Client: Which surface of the target does this nanobody cover?

Consultant: A helical face of a putative TetR-family transcriptional regulator from Pseudomonas, where hydrophobic side chains lie among glutamates and lysines. All structures and binding effects here are computed, not measured.

Client: Here is the target: MSGRGRPREFDRHEALVKAMLLFWDKGYDGTSLSELMGVMKIKSPSLYAAFGSKEDLFLEALELYWSTVGEEIWSELYKYERAQDSIQAVLLATARILTREDRPHGCFVTQTDLNSPLPNLRVGLKVLRCKPFEMLKNRLRLGQASREIGEHVDCESLANYYGVVQRGMAMVARDGSPRDALEKVAGHAMGNWGAVVPDPLAH

And the starting nanobody: EVQLVESGGGLVQPGRSLTLSCAASGFTIDTYLLGWYRQAPGKQRELVAAIFGELTIYADSVKGRFTISRDNAKNSIYLQMNSLRPEDTALYYCAAGGQFKVLYDYWGQGTQVTVSS

Computed backbone of the complex, before any changes:
Amino acid sequence: MSGRGRPREFDRHEALVKAMLLFWDKGYDGTSLSELMGVMKIKSPSLYAAFGSKEDLFLEALELYWSTVGEEIWSELYKYERAQDSIQAVLLATARILTREDRPHGCFVTQTDLNSPLPNLRVGLKVLRCKPFEMLKNRLRLGQASREIGEHVDCESLANYYGVVQRGMAMVARDGSPRDALEKVAGHAMGNWGAVVPDPLAH
Amino acid sequence: EVQLVESGGGLVQPGRSLTLSCAASGFTIDTYLLGWYRQAPGKQRELVAAIFGELTIYADSVKGRFTISRDNAKNSIYLQMNSLRPEDTALYYCAAGGQFKVLYDYWGQGTQVTVSS
Repeated sequence: MSGRGRPREFDRHEALVKAMLLFWDKGYDGTSLSELMGVMKIKSPSLYAAFGSKEDLFLEALELYWSTVGEEIWSELYKYERAQDSIQAVLLATARILTREDRPHGCFVTQTDLNSPLPNLRVGLKVLRCKPFEMLKNRLRLGQASREIGEHVDCESLANYYGVVQRGMAMVARDGSPRDALEKVAGHAMGNWGAVVPDPLAH
Repeated sequence: EVQLVESGGGLVQPGRSLTLSCAASGFTIDTYLLGWYRQAPGKQRELVAAIFGELTIYADSVKGRFTISRDNAKNSIYLQMNSLRPEDTALYYCAAGGQFKVLYDYWGQGTQVTVSS
């Protein structure tokens, strides 16, 4: 049982949230250990005892982001009966959540361009970047099974289309695009639905 | 109860092949991040391969020799290991993580692979 250097009188979760916000704002390479210790209000021995390394801390921050901010957006895929409404909800949630003024704009995952040789970080980031496309594909296939979407429709291609739109929205949110501009992007993207997913009953 | 049970390990000669299997119970694997990890004595556990949907990822040391796959109908994950080398000797673990997780929630007990003459 490893109780190595038990963290003393700090909230590990609160410290992780602060680390996540800093990494989200500045990236892995743009964030120093000194800055991390400052926002987390802990010293070097406590940081290493609680989190291991900067890389390990970054991986935990990515997981916290995905399980909170990511879930806030992507859980919308499963809240509606129709796949069309589910995709629209994801795009509108992207516009709303990634432009909040109390957090960095844009997506922590997709804006991280790691050239790190560190295998675990590379794998974790690649998984996170690809999960949305697999989730979209699965949701569209559920729409096919329920006969909302015709059996001939290429759900993978359609998932790629909406995934690219969502990713582009996240990128320009980082660049300062406001919520209402991104909501219009969502509207244009969803306007294409009828052209690529014909109504089986022509209505 | 969630379980991951590895099988197929054993003693093999260098250059030979081995297939590891991992049977999952208590959940369906189709939306999970699935992986194989290995740990040699005195070493840290390291990634061998991961699969999520149609995405596959391999450690550089096994690329071209190992193939991860899954069978959703059998709720099982596989690792085909070709051209085995002595440095592949390790305890091999199957792992699974949920849709809203980066890290793995569940680990198997491991199956030993020993590559020696």

What does Leu103Pro do in the binder's CDR3?

Consultant: Computed binding goes down sharply. Leu103 rests against target Glu63 and hydrogen-bonds to it through its backbone. Proline has no amide hydrogen and restricts the loop, which may be why, but the mutant cannot be placed reliably.

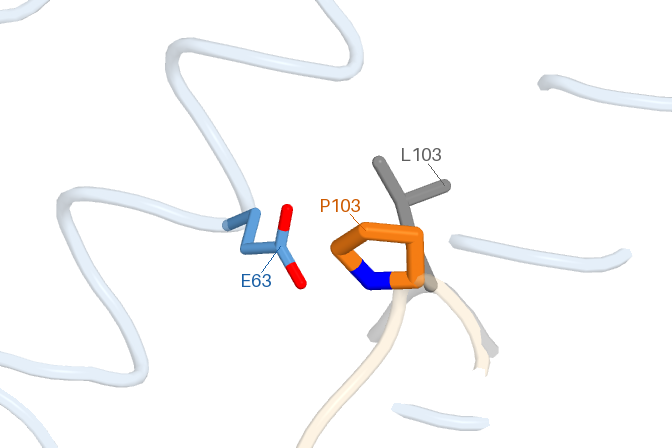
Leu103Pro overlaid on the parent's pose near target Glu63, with the old side chain gray, the new orange and target residues blue. Dashes in these pictures mark polar contacts in a single prediction; the text counts only contacts that most of the models share.

Client: And Lys101Gly, in the same loop?

Consultant: A large predicted gain, so this becomes the parent sequence. A backbone hydrogen bond to target Lys131 drops out of this model, while binder Gln99 gains packing against target Tyr78. Removing a positive charge near Lys131, or freeing the loop, may explain the benefit.

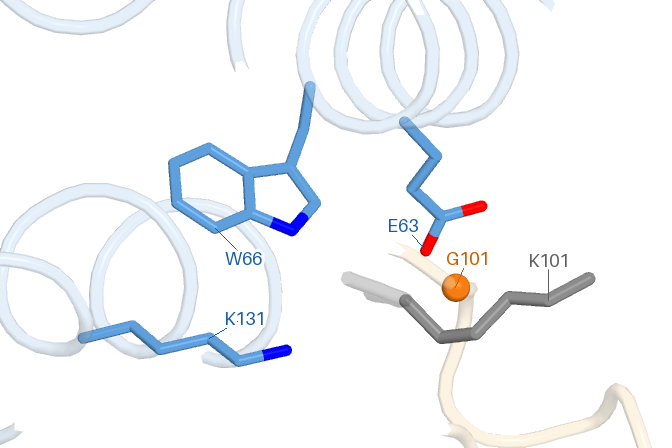
Lys101Gly beside target Glu63, Trp66 and Lys131.

Client: What about Ile57Val in CDR2?

Consultant: Computed binding holds steady, and Ile57 stays. Both side chains lie against target Lys126 and Val127, so the extra carbon seems dispensable.

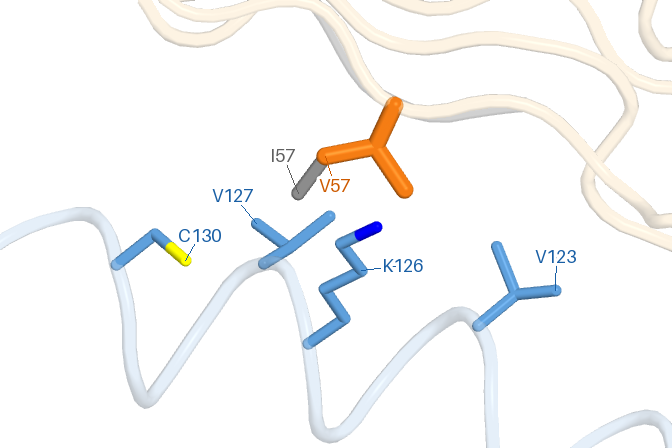
Ile57Val with target Val123, Lys126, Val127 and Cys130.

Client: And Ile57Trp?

Consultant: It is expected to reduce affinity greatly. No trustworthy placement emerges, so I can only infer that the indole is too bulky for isoleucine's spot against the helix.

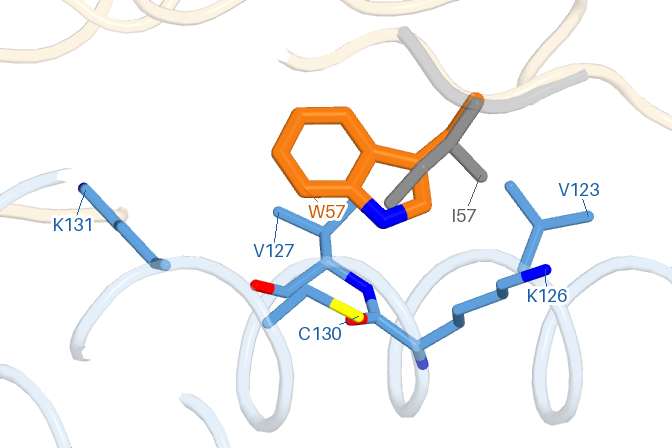
Ile57Trp overlaid on the parent's pose near target Val123, Lys126 and Val127.

Client: How does Val102His fare in CDR3?

Consultant: It is predicted to destabilize the complex. Valine sits against target Glu63, which histidine only grazes. Binder Leu103 picks up target Leu128, but the larger, polar ring probably fits poorly.

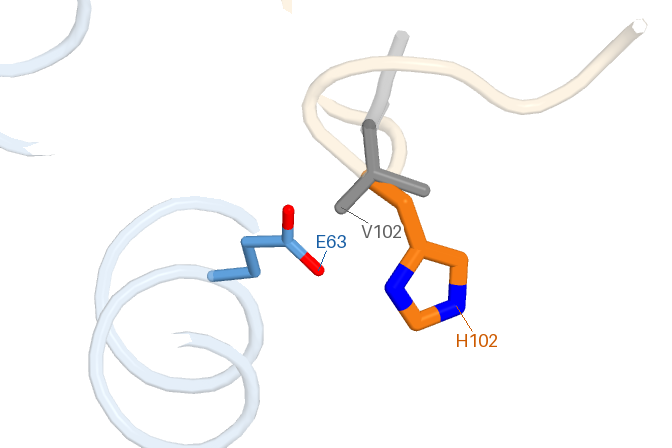
Val102His beside target Glu63.

Client: What does Ala59Val do in CDR2?

Consultant: It brings a large predicted loss. Either residue just brushes target Val123, so local contacts don't explain it. Elsewhere, binder Gln99 loses its backbone hydrogen bond to target Lys131 and binder Val102 leaves target Glu63, suggesting that the added bulk shifts the nanobody.

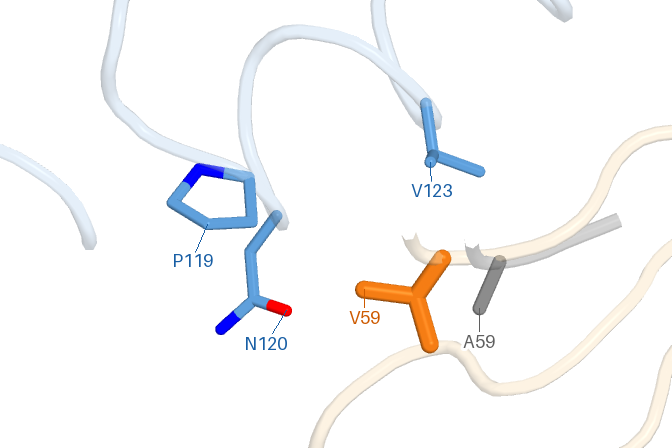
Ala59Val near target Pro119, Asn120 and Val123.

Client: And Gly53Leu, also in CDR2?

Consultant: That is expected to enhance affinity, and it joins the parent sequence. Glycine scarcely reaches target Glu134 and Asn138, whereas leucine settles against both. Even polar residues offer carbon surface for a hydrophobic side chain to cover.

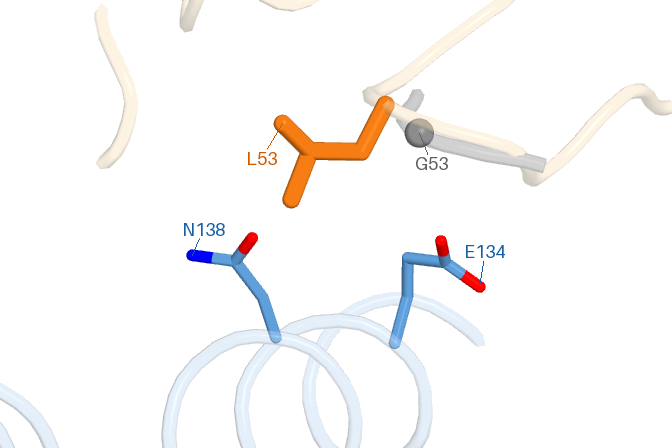
Gly53Leu with target Glu134 and Asn138.

Client: What happens with Leu33Glu in CDR1?

Consultant: There is essentially no predicted change, so it isn't kept. Contact with target Val127 gives way to packing and a salt bridge with target Lys131, while binder Gln99 leaves target Met135. The cost of desolvating a carboxylate may cancel the bridge's benefit.

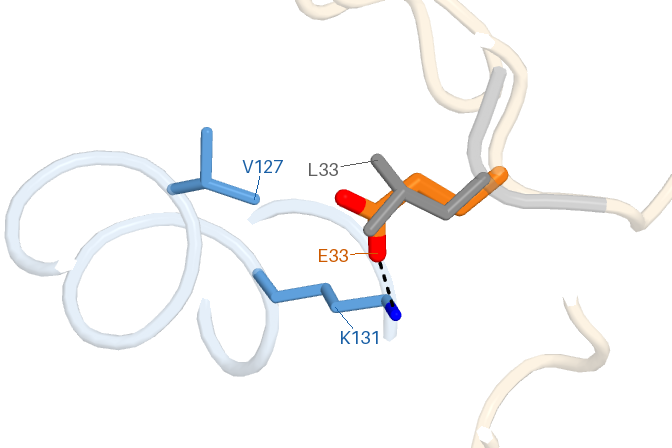
Leu33Glu near target Val127 and Lys131.

Client: And Leu33Gln?

Consultant: Computed binding goes up, and the mutation enters the parent sequence. Glutamine trades target Val127 for a hydrogen bond to target Lys131. Binder Ile57 gains target Val123, although binder Leu47 loses a backbone hydrogen bond to target Asn120 and Gln99 again leaves Met135. A neutral amide plausibly engages the lysine at a lower desolvation cost than glutamate.

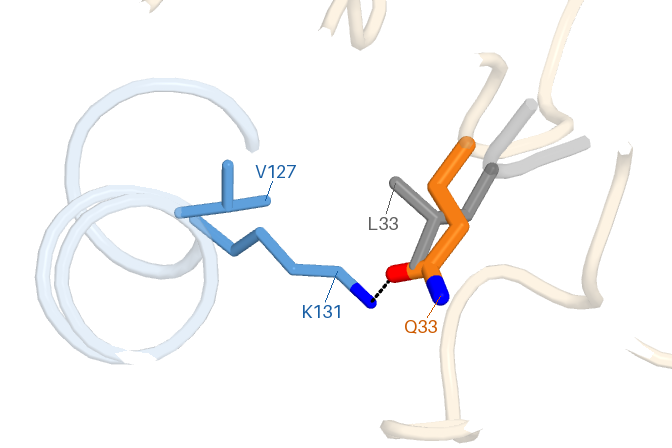
Leu33Gln near target Val127 and Lys131.

Client: What about Leu103Phe?

Consultant: Predicted affinity is about the same, and leucine stays. Phenylalanine preserves the packing against target Leu59 and Glu63 and the backbone hydrogen bond to Glu63. It also reaches target Glu60, with no evident benefit.

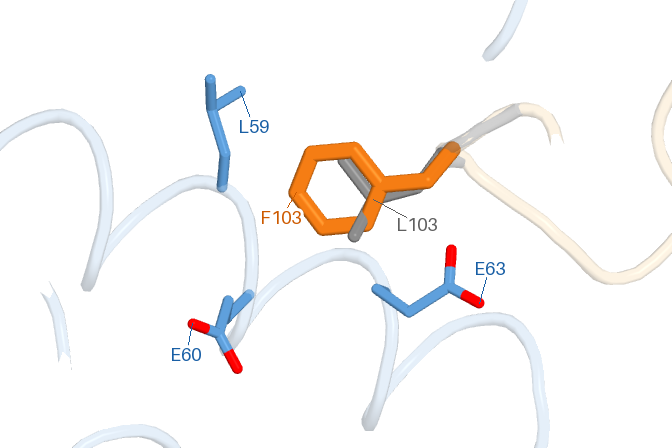
Leu103Phe with target Leu59, Glu60 and Glu63.

Client: And Leu103Tyr?

Consultant: A predicted loss. Tyrosine covers the same residues as phenylalanine, but the backbone hydrogen bond to target Glu63 disappears, as does binder Ile57's contact with target Val123. Accommodating the hydroxyl may pull the backbone out of position.

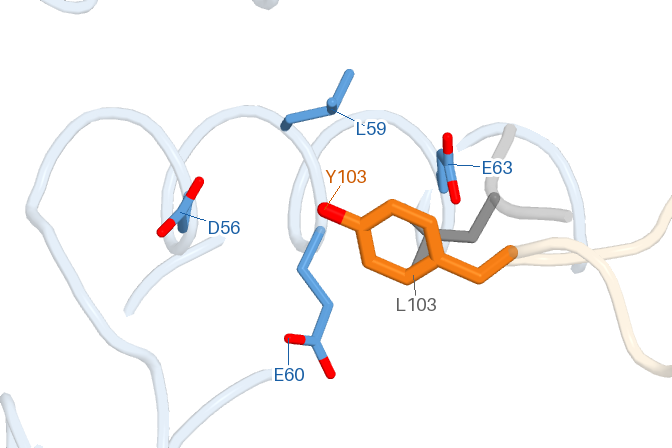
Leu103Tyr with target Asp56, Leu59, Glu60 and Glu63.

Client: How does Glu54Asp do in CDR2?

Consultant: Computed binding stays level, so Glu54 remains. Glutamate forms salt bridges with target Lys137 and Arg141, and the shorter aspartate keeps only the latter. Both hydrogen-bond through the backbone to target Glu134, close to its like charge. The Lys137 bridge appears to add little.

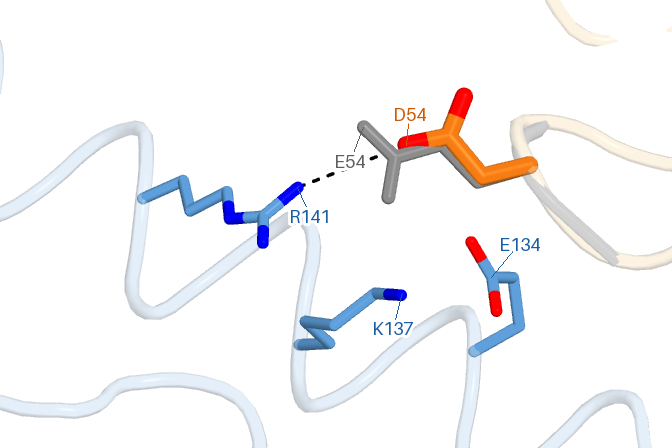
Glu54Asp beside target Glu134, Lys137 and Arg141.

Client: What about Val102Ala?

Consultant: It is predicted to be neutral, and valine is retained. In the current parent sequence, Val102 meets target Leu62, Glu63, Trp66 and Leu128, with a backbone hydrogen bond to Glu63. Alanine keeps only the Glu63 packing. New contacts may compensate, from binder Gln99 to target Met135 and binder Leu103 to target Val127.

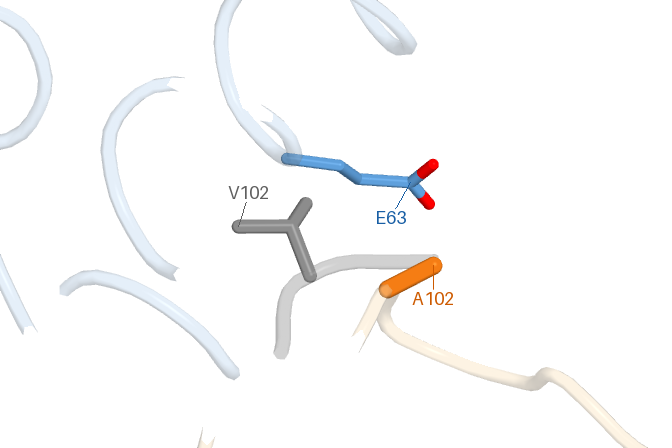
Val102Ala near target Glu63, with the parent overlaid on the mutant's pose.

Client: What does Phe100Arg do in CDR3?

Consultant: Computed binding goes down. Phe100 nestles among target Trp66, Glu71, Trp74, Ser75 and Met135, and its backbone hydrogen-bonds to that of target Ser67. Arginine merely skims this site, and binder Asp60 loses its salt bridge to target Arg122. Despite Glu71, the site seems to prefer a ring to a positive charge.

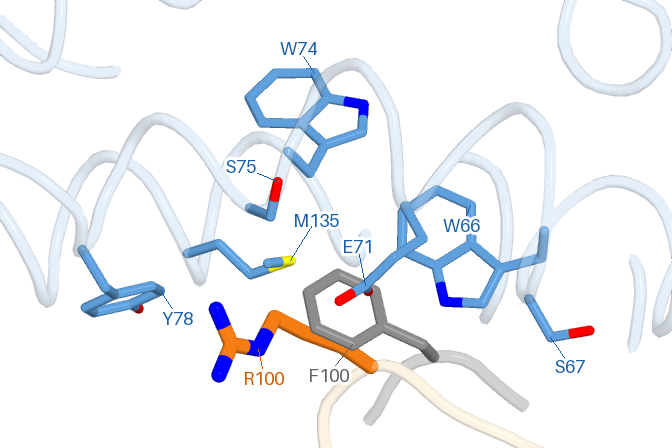
Phe100Arg with target Trp66, Ser67, Glu71, Trp74 and Met135.

Client: And Phe100Lys?

Consultant: It is predicted to destabilize the complex severely. The ring's packing vanishes, leaving a glancing contact with target Ser67, and binder Gln99 loses its backbone hydrogen bonds to target Trp66 and Lys131. The neighboring backbone may depend on that ring for support.

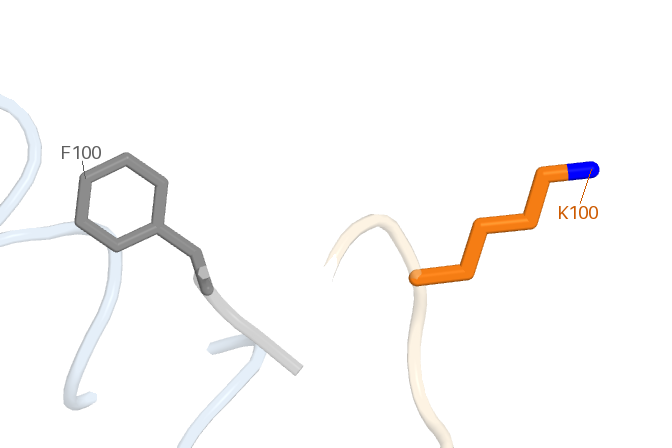
Phe100Lys, with the parent overlaid on the mutant's pose and no target residue near enough to draw.

Client: How about Phe52Leu in CDR2?

Consultant: Expected affinity falls steeply. Phenylalanine spans target Lys131, Glu134 and Met135, while leucine reaches only Lys131. Binder Ile57 and Val102 also lose packing, so the broad ring probably helps seat both loops.

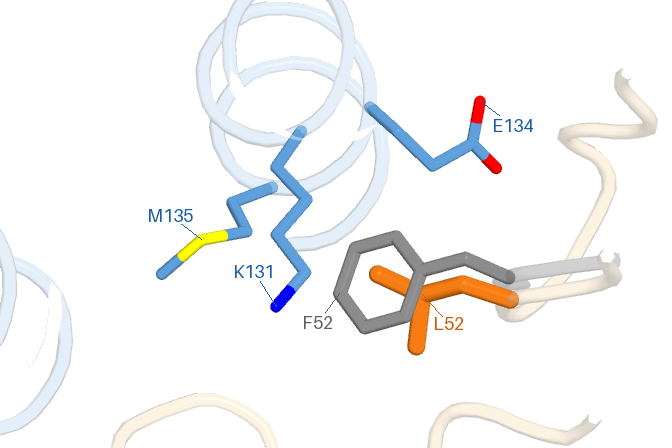
Phe52Leu beside target Lys131, Glu134 and Met135.

Client: And Phe100Leu?

Consultant: A large predicted loss. Leucine touches target Ser75, Tyr78 and Met135, but gives up both tryptophans, Glu71 and the Ser67 hydrogen bond. Hydrophobicity alone is apparently not enough here.

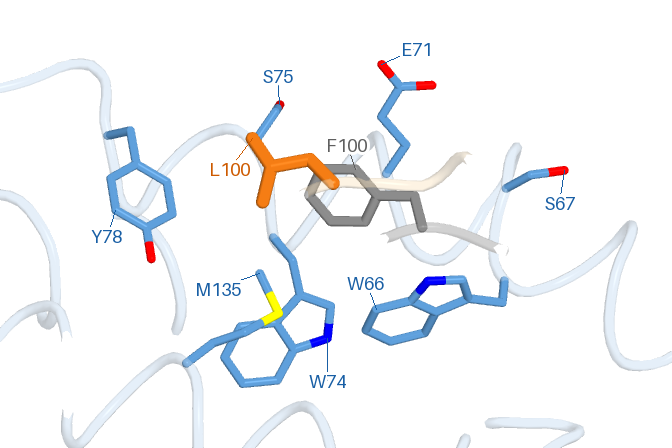
Phe100Leu with target Trp66, Trp74, Ser75, Tyr78 and Met135.

Client: What about Phe100Tyr?

Consultant: Computed binding is about unchanged, and Phe100 stays. Tyrosine loses target Trp66 but preserves the remaining packing and the backbone bond to target Ser67, consistent with a site that favors an aromatic ring.

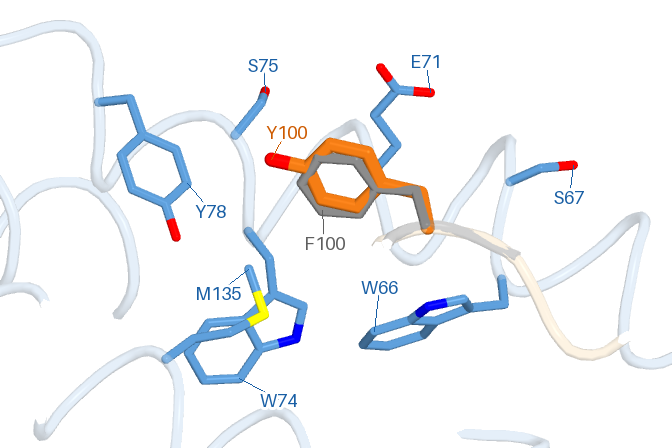
Phe100Tyr with target Trp66, Ser67, Glu71, Trp74 and Met135.

Client: Which design is best overall?

Consultant: Leu33Gln + Gly53Leu + Lys101Gly, a large predicted gain over the start, with a confidently modelled interface. Its sequence is: EVQLVESGGGLVQPGRSLTLSCAASGFTIDTYQLGWYRQAPGKQRELVAAIFLELTIYADSVKGRFTISRDNAKNSIYLQMNSLRPEDTALYYCAAGGQFGVLYDYWGQGTQVTVSS

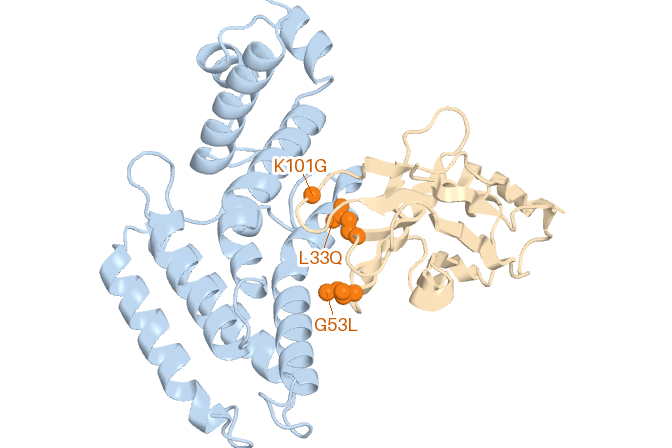
The final complex, with the target pale blue, the binder pale orange and the mutated side chains as orange spheres.

Client: So what does this target want from a binder?

Consultant: The predictions favor two aromatic anchors: Phe52 against target Lys131, Glu134 and Met135, and phenylalanine or tyrosine at binder position 100, beside target Trp74 and Met135. Around target Lys131 they favor neutral partners, with hydrogen bonds in the final model from binder Gln33 and the backbones of Gln99 and Gly101.

Elsewhere on the binder, they favor leucine at 53, isoleucine or valine at 57, valine or alanine at 102, and leucine or phenylalanine at 103, its backbone bonded to target Glu63. Either acidic residue serves at 54. They argue against lysine at 101, a positive charge at 100, leucine in place of either anchor, added bulk at 57, 59 or 102, and proline or tyrosine at 103.